Student: A phenylalanine on a loop of our target, a short-chain enoyl-CoA hydratase from Pseudomonadota, meets both CDR1 and CDR2 of a nanobody binder.

The target is: MSEGLIQLDHDGSVAIVTLNRPGSLNALSRALVDELSITIKMLSENPKVRAVVLTGNGRAFSVGVDLKEMSQADDAMNQFEWHGPNSLFAVAGACTKPIISAVNGYAITGGLELALLGDFLIAADTAVFADTHARVGITPSWGMTQILPRLIGINRARQMSLTGEFVSADKALQWGLVNEVVAADTLMERALELGEHIASTDPITMGRIRRLITDGTGLPLSEAMALEAQVFDMHISQVSAADVAAGRERATTRGRQMADGNGKD

The starting binder is: QVQLVESGGGLVQAGGTLKLSCAASGSILGFLELAWYRQAPGKQRELVASINPVDNTNYADSVKGRFTISKDNAENTLYLRMNSLKPEDTAVYYCKAHEVIASDQYDYWGQGTQVTVSS

The two are predicted to dock like this:
């Protein structure tokens, strides 16, 4: 196994990206962020990859940006690429593959922002969430003030960001921060199952739907509906009867497999 | 800097009960983990029990079902209730607090309290 800052594994067409600085609770050093960005970009371009699971090694998902590193040189903050087209968040936002954040433990401040890069989150029952930007004295740059309230509502987002208090996995589920909470030792099994369900879909159609949801969220409803119609019209102009028949067959087969409990005892 | 002071140790007969306390000089709300460790003579210090800020707990196999970790945020105090004590539980018990400030990890340790279980 590699001793790199990012561990990359595959289970079929699902890539598993593991943050691998467990001794530092997966603090986001410049080197880790660079390696993660390179890895995500490579996975986005790999036709054999259908979904990405992002998780952490050890007790934490991530405790955020390595501010010890950032405090060691006068220009360290300026040399860290927060927003440009090669930044981690820009690269992840351009990723063509869905990302499932499998939150295995502490997801704190920049680490929570990293988890929020996922198309959705699932959590171990031992996961703990917080936003400590105000305690540290640094304003968010990776979407905490914009993404968090859209997921859990403005009142709960303000409670988290203004107090810095820790939020349990169960409360995160109640608030809509995560889709599922599972036993810690089953987290990766469930994440891989969800990745496999994504992998069973038509990749072009799935990608279009994913982008419609993401892009439409930032638009007024009338404009979002127009975008959806435009994508539909372009798609239908290119679809054959054979394509529709093949799609029906895939959906029918998958429906029977899901109803039968996927054959796993 | 946070100071941790253990109390409640002593001599007890096998099968007995003790309750250890660890008083913190400041708020415990910001710690990622609070824990009890123990060290028997000639042995390495080992984890006994831990509790995180949302009350998830973890126990060493040797103490599961017998020991209970808890905390009181208002009193800034960590507790360990030890039931059904065995001679093997004889050790110095240490309180530990784990904090992360701006990604730096800090461990604070108490001075320890002796627990002796006689057969």
């Amino acid at each position: 196994m590699s001793e790199g800052l990012i561990q990359l594994d595959h289970d079929g067409s699902v890539a598993i990206v593991t943050l691998n600085r467990p001794g530092s609770l997966n603090a986001l050093s410049r080197a880790l962020v660079d390696e993660l960005s390179i890895t995500i970009k490579m996975l986005s371009e790999n036709p054999k990859v259908r979904a990405v699971v992002l998780t952490g090694n050890g007790r934490a998902f991530s405790v955020g940006v390595d501010l010890k590193e950032m405090s060691q040189a006068d220009d360290a903050m300026n040399q860290f690429e927060w927003h440009g087209p090669n930044s981690l968040f820009a690269v992840a936002g351009a990723c063509t593959k869905p990302i499932i954040s499998a939150v295995n433990g502490y997801a704190i401040t920049g680490g929570l922002e990293l988890a929020l890069l996922g198309d959705f989150l699932i959590a171990a029952d031992t996961a703990v969430f917080a936003d400590t930007h105000a305690r540290v004295g640094i304003t968010p740059s990776w979407g905490m003030t914009q993404i968090l309230p859209r997921l859990i509502g403005i009142n709960r987002a303000r409670q988290m960001s203004l107090t810095g208090e820790f939020v349990s996995a169960d409360k995160a589920l109640q608030w809509g921060l995560v889709n599922e909470v599972v036993a810690a030792d089953t987290l990766m099994e469930r994440a891989l199952e969800l990745g496999e369900h994504i992998a069973s879909t038509d990749p072009i159609t799935m990608g279009r739907i994913r982008r419609l949801i993401t892009d439409g969220t930032g638009l007024p409803l009338s404009e979002a509906m127009a975008l959806e119609a435009q994508v539909f019209d372009m798609h239908i102009s290119q679809v054959s009867a054979a394509d529709v028949a093949a799609g029906r067959e895939r959906a029918t087969t998958r429906g029977r497999q899901m109803a039968d409990g996927n054959g796993k005892d | 800097q946070v100071q941790l002071v253990e109390s409640g140790g002593g001599l007890v007969q096998a099968g007995g009960t003790l309750k250890l306390s660890c008083a913190a000089s400041g708020s415990i709300l910001g710690f990622l983990e609070l824990a009890w460790y123990r060290q028997a003579p000639g042995k390495q210090r080992e984890l006994v029990a831990s509790i995180n800020p949302v009350d998830n707990t973890n126990y060493a196999d040797s103490v599961k079902g017998r020991f209970t970790i808890s905390k009181d945020n208002a009193e800034n105090t960590l507790y360990l209730r030890m039931n059904s004590l065995k001679p093997e539980d004889t050790a110095v018990y240490y309180c530990k607090a784990h904090e992360v400030i701006a990604s730096d990890q800090y461990d604070y340790w108490g001075q320890g309290t002796q627990v002796t279980v006689s057969s």

Tutor: That is target F166, contacted by binder L32, P53 and V54, while CDR3 lies along target V63 to K68. Numbering runs sequentially along each chain, not by an antibody scheme. All structures and binding changes here are computed predictions, not observations.

Student: Round 1 changes the binder by L29G, L32R and S103G. L29 grazes target F166, L32 rests on Y106 and F166, and S103 hydrogen-bonds to L67's backbone. How does this compare with the start, our first reference?

Tutor: Far behind in predicted binding, with no reliable pose. Arginine may suit that aromatic patch poorly, but the changes can't be separated.

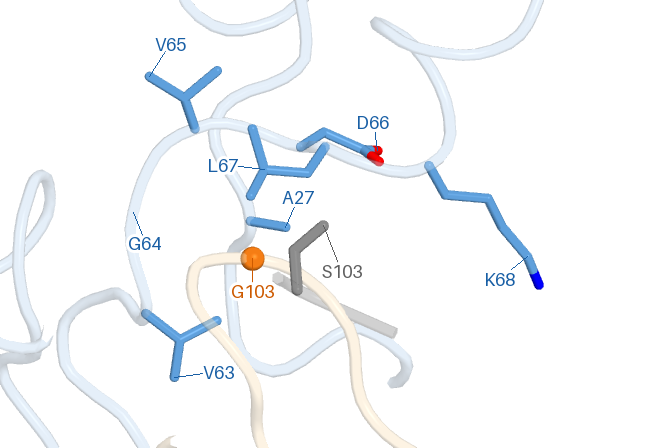
Binder S103G beside target V63 to K68, with old side chains gray, new ones orange and target residues blue. Throughout, dashed lines are the polar contacts of just the one model drawn; the text counts only contacts that most of the models share.

Student: Round 2 tries G30S, A102G and D104Q. G30 brushes target F166, A102 touches L67, and D104 touches K68. Is binding likely to suffer?

Tutor: No, it is predicted to improve, making this the reference. S30 reaches target R135, Q104 keeps the K68 contact, and G102 forms a backbone-to-backbone hydrogen bond with L67. Glycine's flexibility may allow that pairing.

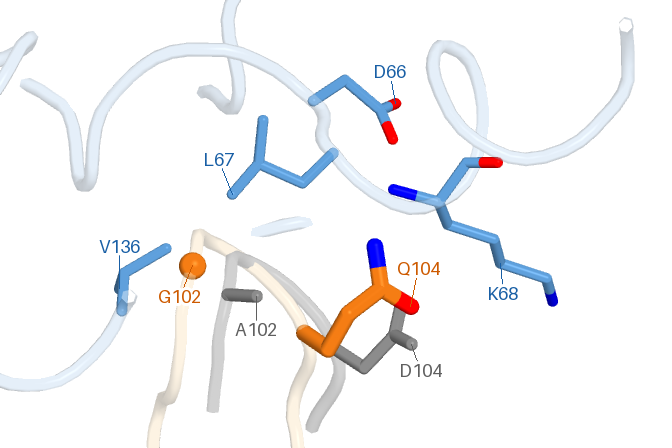
A102G and D104Q near target D66, L67 and K68.

Student: Round 3 brings L29S, N52T and S103G. L29 skims target F166, N52 skims Y106 and V128, and S103 bonds to the V65 and L67 backbone. True or false: binding strengthens.

Tutor: True, by prediction, and all three changes enter the reference. The new residues make only light contact, but binder L32 gains target I108, N56 bonds to T126's backbone, and Q104 bonds to D66. Perhaps the binder settles in better. S103G alone evidently doesn't explain round 1.

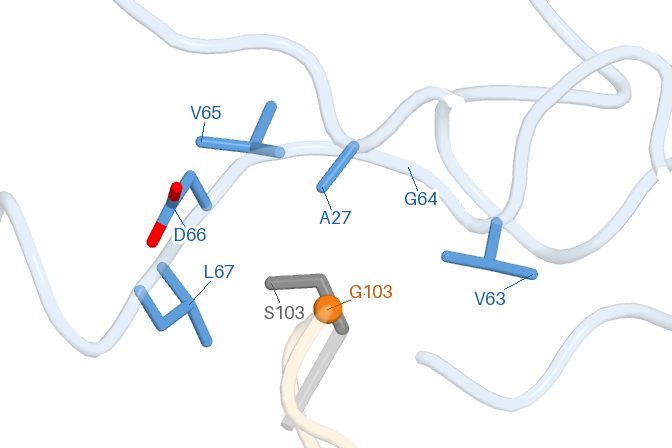
S103G beside target A27 and V63 to L67.

Student: Round 4 has S29D, F31R and G102E. S29 and F31 graze target F166, and G102 pairs with L67. Where does it stand?

Tutor: Its modelled binding falls far short. E102 gains backbone bonds, including to target V65 and G110, but D29 has no stable contact and R31 approaches the similarly positive R135. Binder L32 loses Y106 and I108. Repulsion and that lost grip may outweigh the gains.

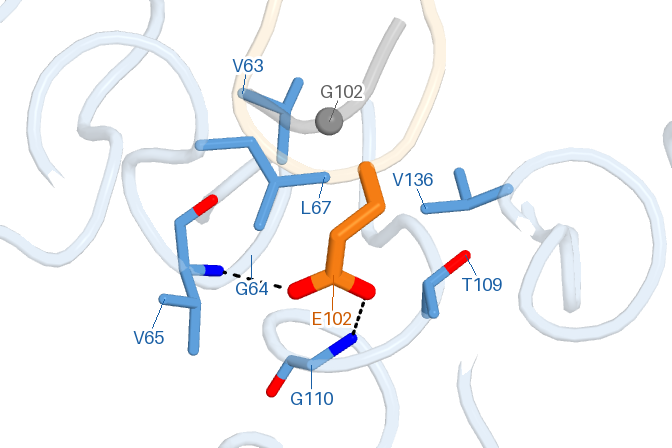
G102E among target V65, L67, T109, G110 and V136.

Student: Round 5 pairs P53A with Q105L. P53 rests on target F166, while Q105 touches L25 and bonds to G23's backbone. Would that hurt?

Tutor: Yes, badly, the model predicts. A53 still meets F166, L105 hardly reaches G23 or L25, and binder L32 loses its Y106 bond and I108 contact. Proline's rigidity may support the neighboring loop, though either change could be responsible.

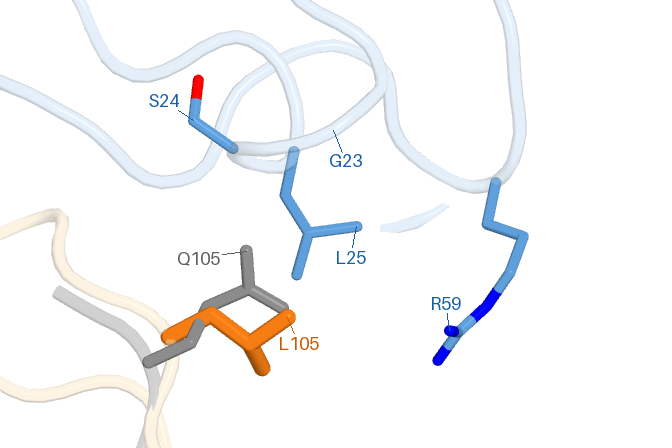
Q105L near target G23, S24 and L25.

Student: Round 6 makes F31L and G103D. F31 brushes target F166, and G103 lies lightly along V63 to V65. True or false: binding improves.

Tutor: False; expect it to weaken greatly. L31 still just brushes F166. D103 bonds to the target's L67 and K68 backbone but puts negative charge beside D66. The bonds from binder G102 and Q104 disappear, suggesting that aspartate disrupts its neighbors.

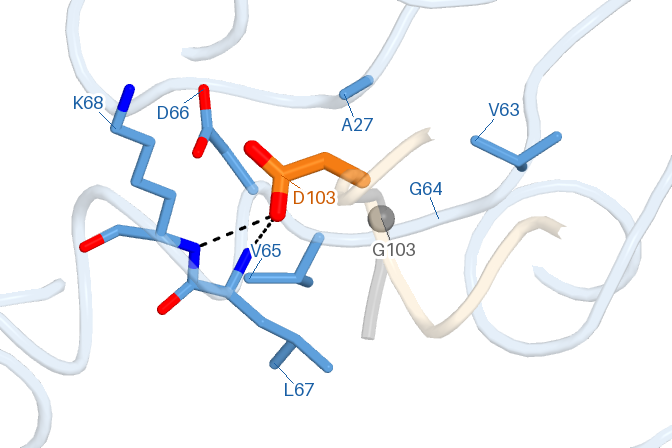
G103D beside target D66, L67 and K68.

Student: Round 7 combines G102H, G103I and Q104D, where the glycines follow the target's V63 to L67 stretch and Q104 holds D66 and K68. How does it stack up?

Tutor: Far below the reference in the predictions. I103 pairs with target K68's backbone and touches S71, but H102 and D104 make only faint contact, and binder Q105 loses G23 and L25. The larger residues probably push CDR3 out of place.

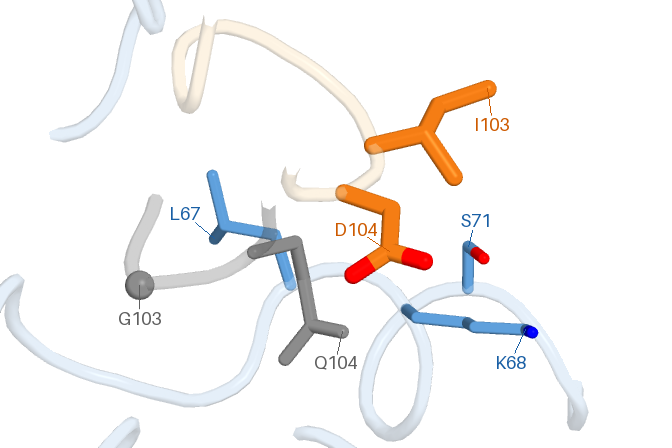
G103I and Q104D near target L67, K68 and S71, with the old binder laid onto the new pose.

Student: Round 8 tests S30F, G103V and Q105Y. S30 grazes target R135 and F166, G103 skims V63 to V65, and Q105 holds G23 and L25. Any harm likely?

Tutor: Yes, a large predicted loss. The pose moves: F30 meets target R135, G164 and E165, V103 pairs with K68, and Y105 lands on V63. Binder G102 and Q104 lose their bonds, so the added bulk seems to displace the original fit.

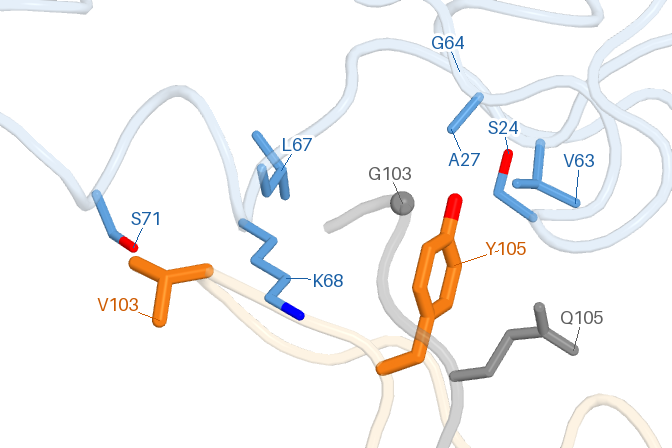
Q105Y and G103V near target S24, V63 and K68.

Student: Round 9 is G102M with G103L, replacing the glycine bonded to target L67 and the one skimming V63 to V65. True or false: the hold tightens.

Tutor: False; computed binding is far weaker, and no trustworthy pose emerges. With no contacts to read, crowding or lost flexibility is only a guess.

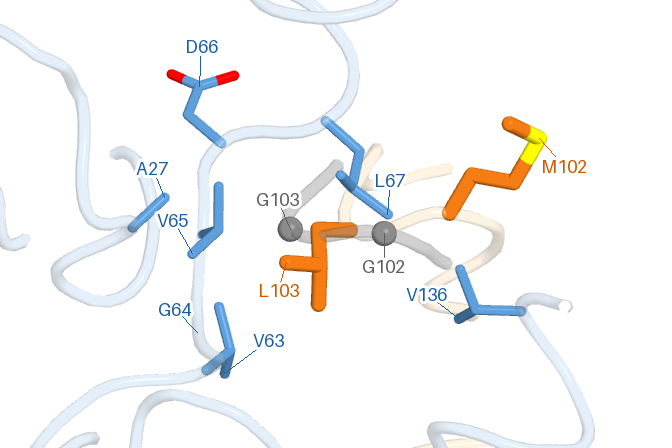
G103L and G102M beside target V63 to L67.

Student: Round 10 uses S29R and G103T, where S29 brushes target F166 and G103 skims V63 to V65. Ahead or behind?

Tutor: Far behind, as modelled. R29 only grazes F166. T103 bonds to the target's V65 and L67 backbone, yet binder G102 loses L67, V100 loses V63, and L32 loses I108. Even a small branched side chain seems to cost its neighbors their places.

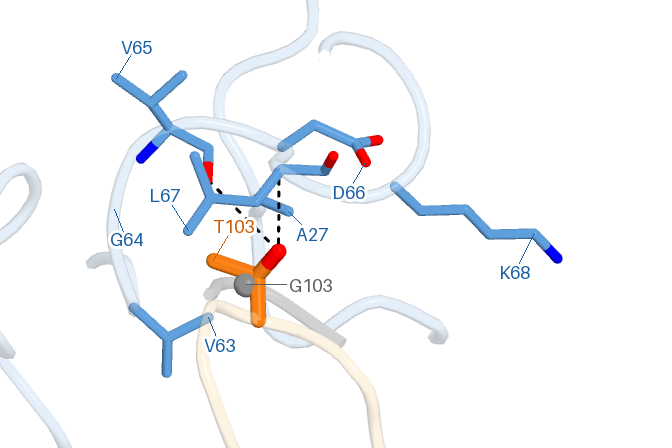
G103T among target A27 and V63 to K68.

Student: Round 11 offers S29G, T52S and G102Y. S29 grazes target F166, T52 grazes Y106 and V128, and G102 bonds to L67. Does the interaction suffer?

Tutor: No, it is predicted to stay about level, so the reference stands. G29 and S52 touch only lightly. Y102 keeps the L67 bond, lies against target L67, V136 and I138, and bonds to V136's backbone. So position 102 can take a ring, perhaps provided its backbone pairing survives.

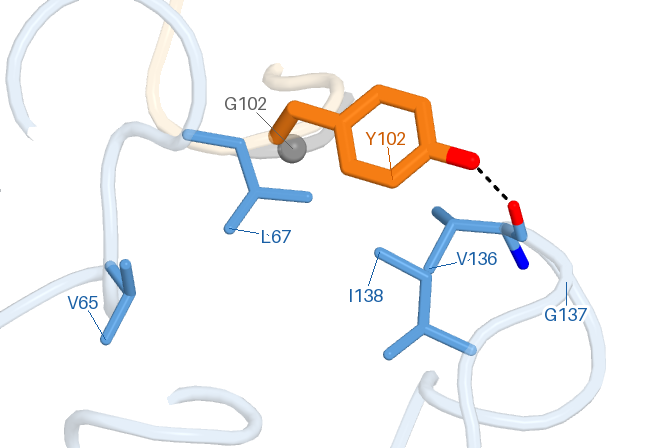
G102Y near target L67, V136 and I138.

Student: Round 12 joins H98L to Q105L. H98 hydrogen-bonds to target R59, and Q105 holds G23's backbone and L25. True or false: binding gets stronger.

Tutor: True, predicted binding improves, and this becomes the reference. L98 only brushes target L25 and R59, while L105 settles against S24 and L25. Nonpolar contact around L25 may repay the lost hydrogen bonds. Since round 5 also had Q105L, either P53A did the damage there or L105 needs L98.

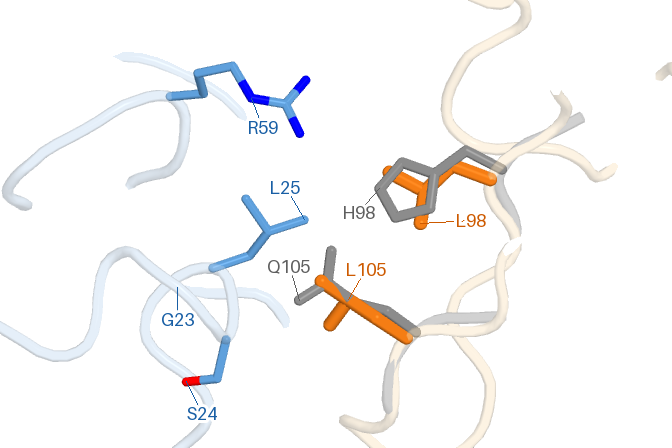
Q105L and H98L near target S24, L25 and R59.

Student: Round 13 introduces L32V, V100L and G103W. L32 covers target Y106, I108 and F166, V100 touches V63, and G103 skims V63 to D66. How does it compare?

Tutor: Its expected binding is much worse. The shorter V32 misses target I108, which L100 now reaches. W103 extends to T109, H133 and I138, but binder G102 and Q104 lose their bonds. Again, bulk at 103 probably unseats the loop.

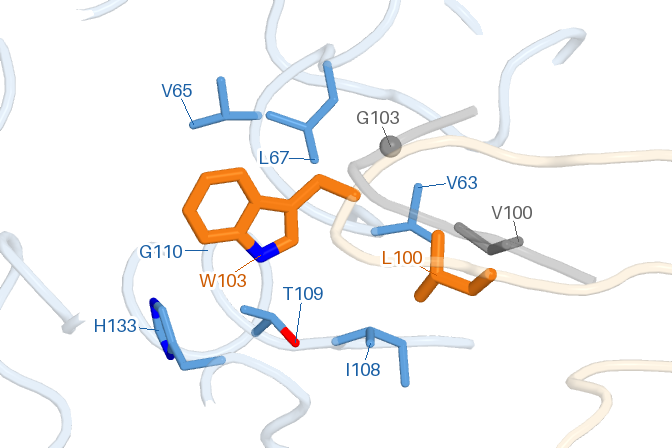
G103W and V100L among target V63, L67, I108 and H133.

Student: Round 14 applies S29R and P53R. S29 grazes target F166 and P53 rests on it. Is that likely to hurt?

Tutor: Yes, the predicted drop is large. R29 finds no lasting contact, and R53 keeps F166 but nears the positive target R135. Binder L32 loses its Y106 bond and I108 contact, as in round 5, and N56 loses T126. Repulsion and the missing proline may both matter.

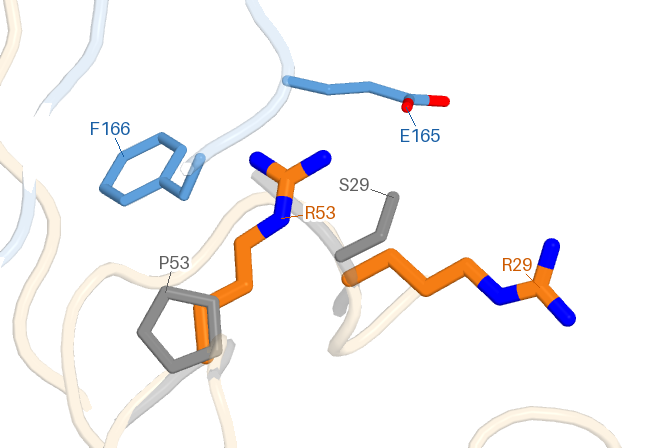
P53R and S29R near target E165 and F166.

Student: Round 15 takes L32Y, P53Y and G102A. L32 covers target Y106, I108 and F166, P53 touches F166, and G102 pairs with L67. True or false: binding strengthens.

Tutor: False; it is predicted to be far weaker, with no dependable pose. The starting binder also had A102, so I suspect the tyrosines crowd the F166 patch.

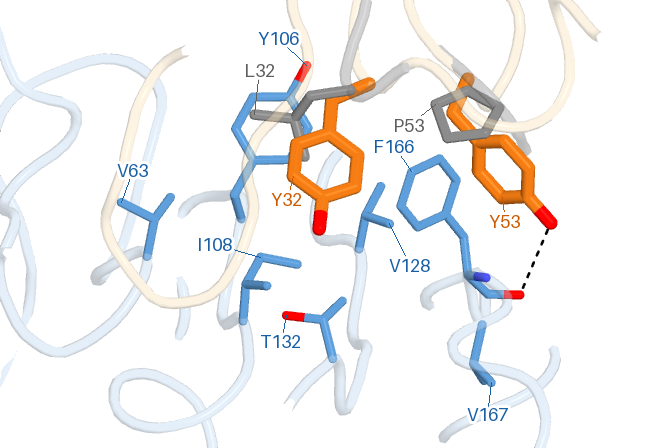
L32Y and P53Y near target Y106, I108 and F166.

Student: Which design is best overall?

Tutor: That of round 12, with a confidently modelled interface and far better predicted binding than the start. It carries L29S, G30S, N52T, H98L, A102G, S103G, D104Q and Q105L: QVQLVESGGGLVQAGGTLKLSCAASGSISSFLELAWYRQAPGKQRELVASITPVDNTNYADSVKGRFTISKDNAENTLYLRMNSLKPEDTAVYYCKALEVIGGQLYDYWGQGTQVTVSS

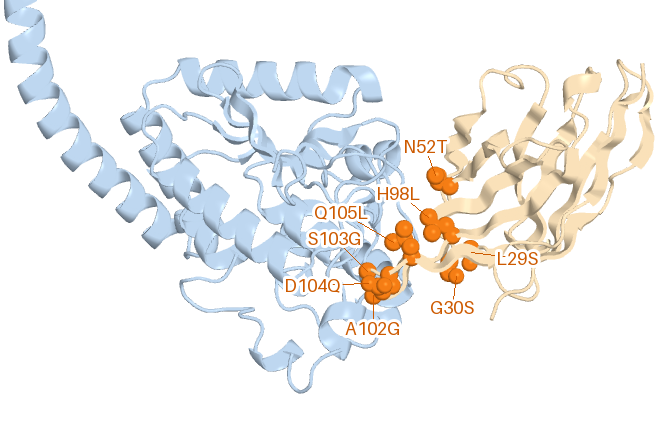
The final complex, with the target pale blue, the binder pale orange and changed side chains as orange spheres.

Student: What does this target want from a binder?

Tutor: The predictions favor compact nonpolar residues on the target's Y106, I108, V128 and F166 patch: binder L32, P53 and V54. Binder E33 forms a salt bridge with target R59, and N56 bonds to T126's backbone, though neither was varied. In CDR3, they favor V100 on target V63, glycine or possibly tyrosine at 102 pairing with L67, glycine at 103, Q104 bonding to D66, and L105 against L25, accompanied by L98.

They disfavor bulky or branched residues at 103, replacing L32 or P53, positive charge near target R135 and negative charge beside D66. Because changes always came in groups, these remain inferences, but extra contacts repeatedly fail to pay when existing bonds are lost.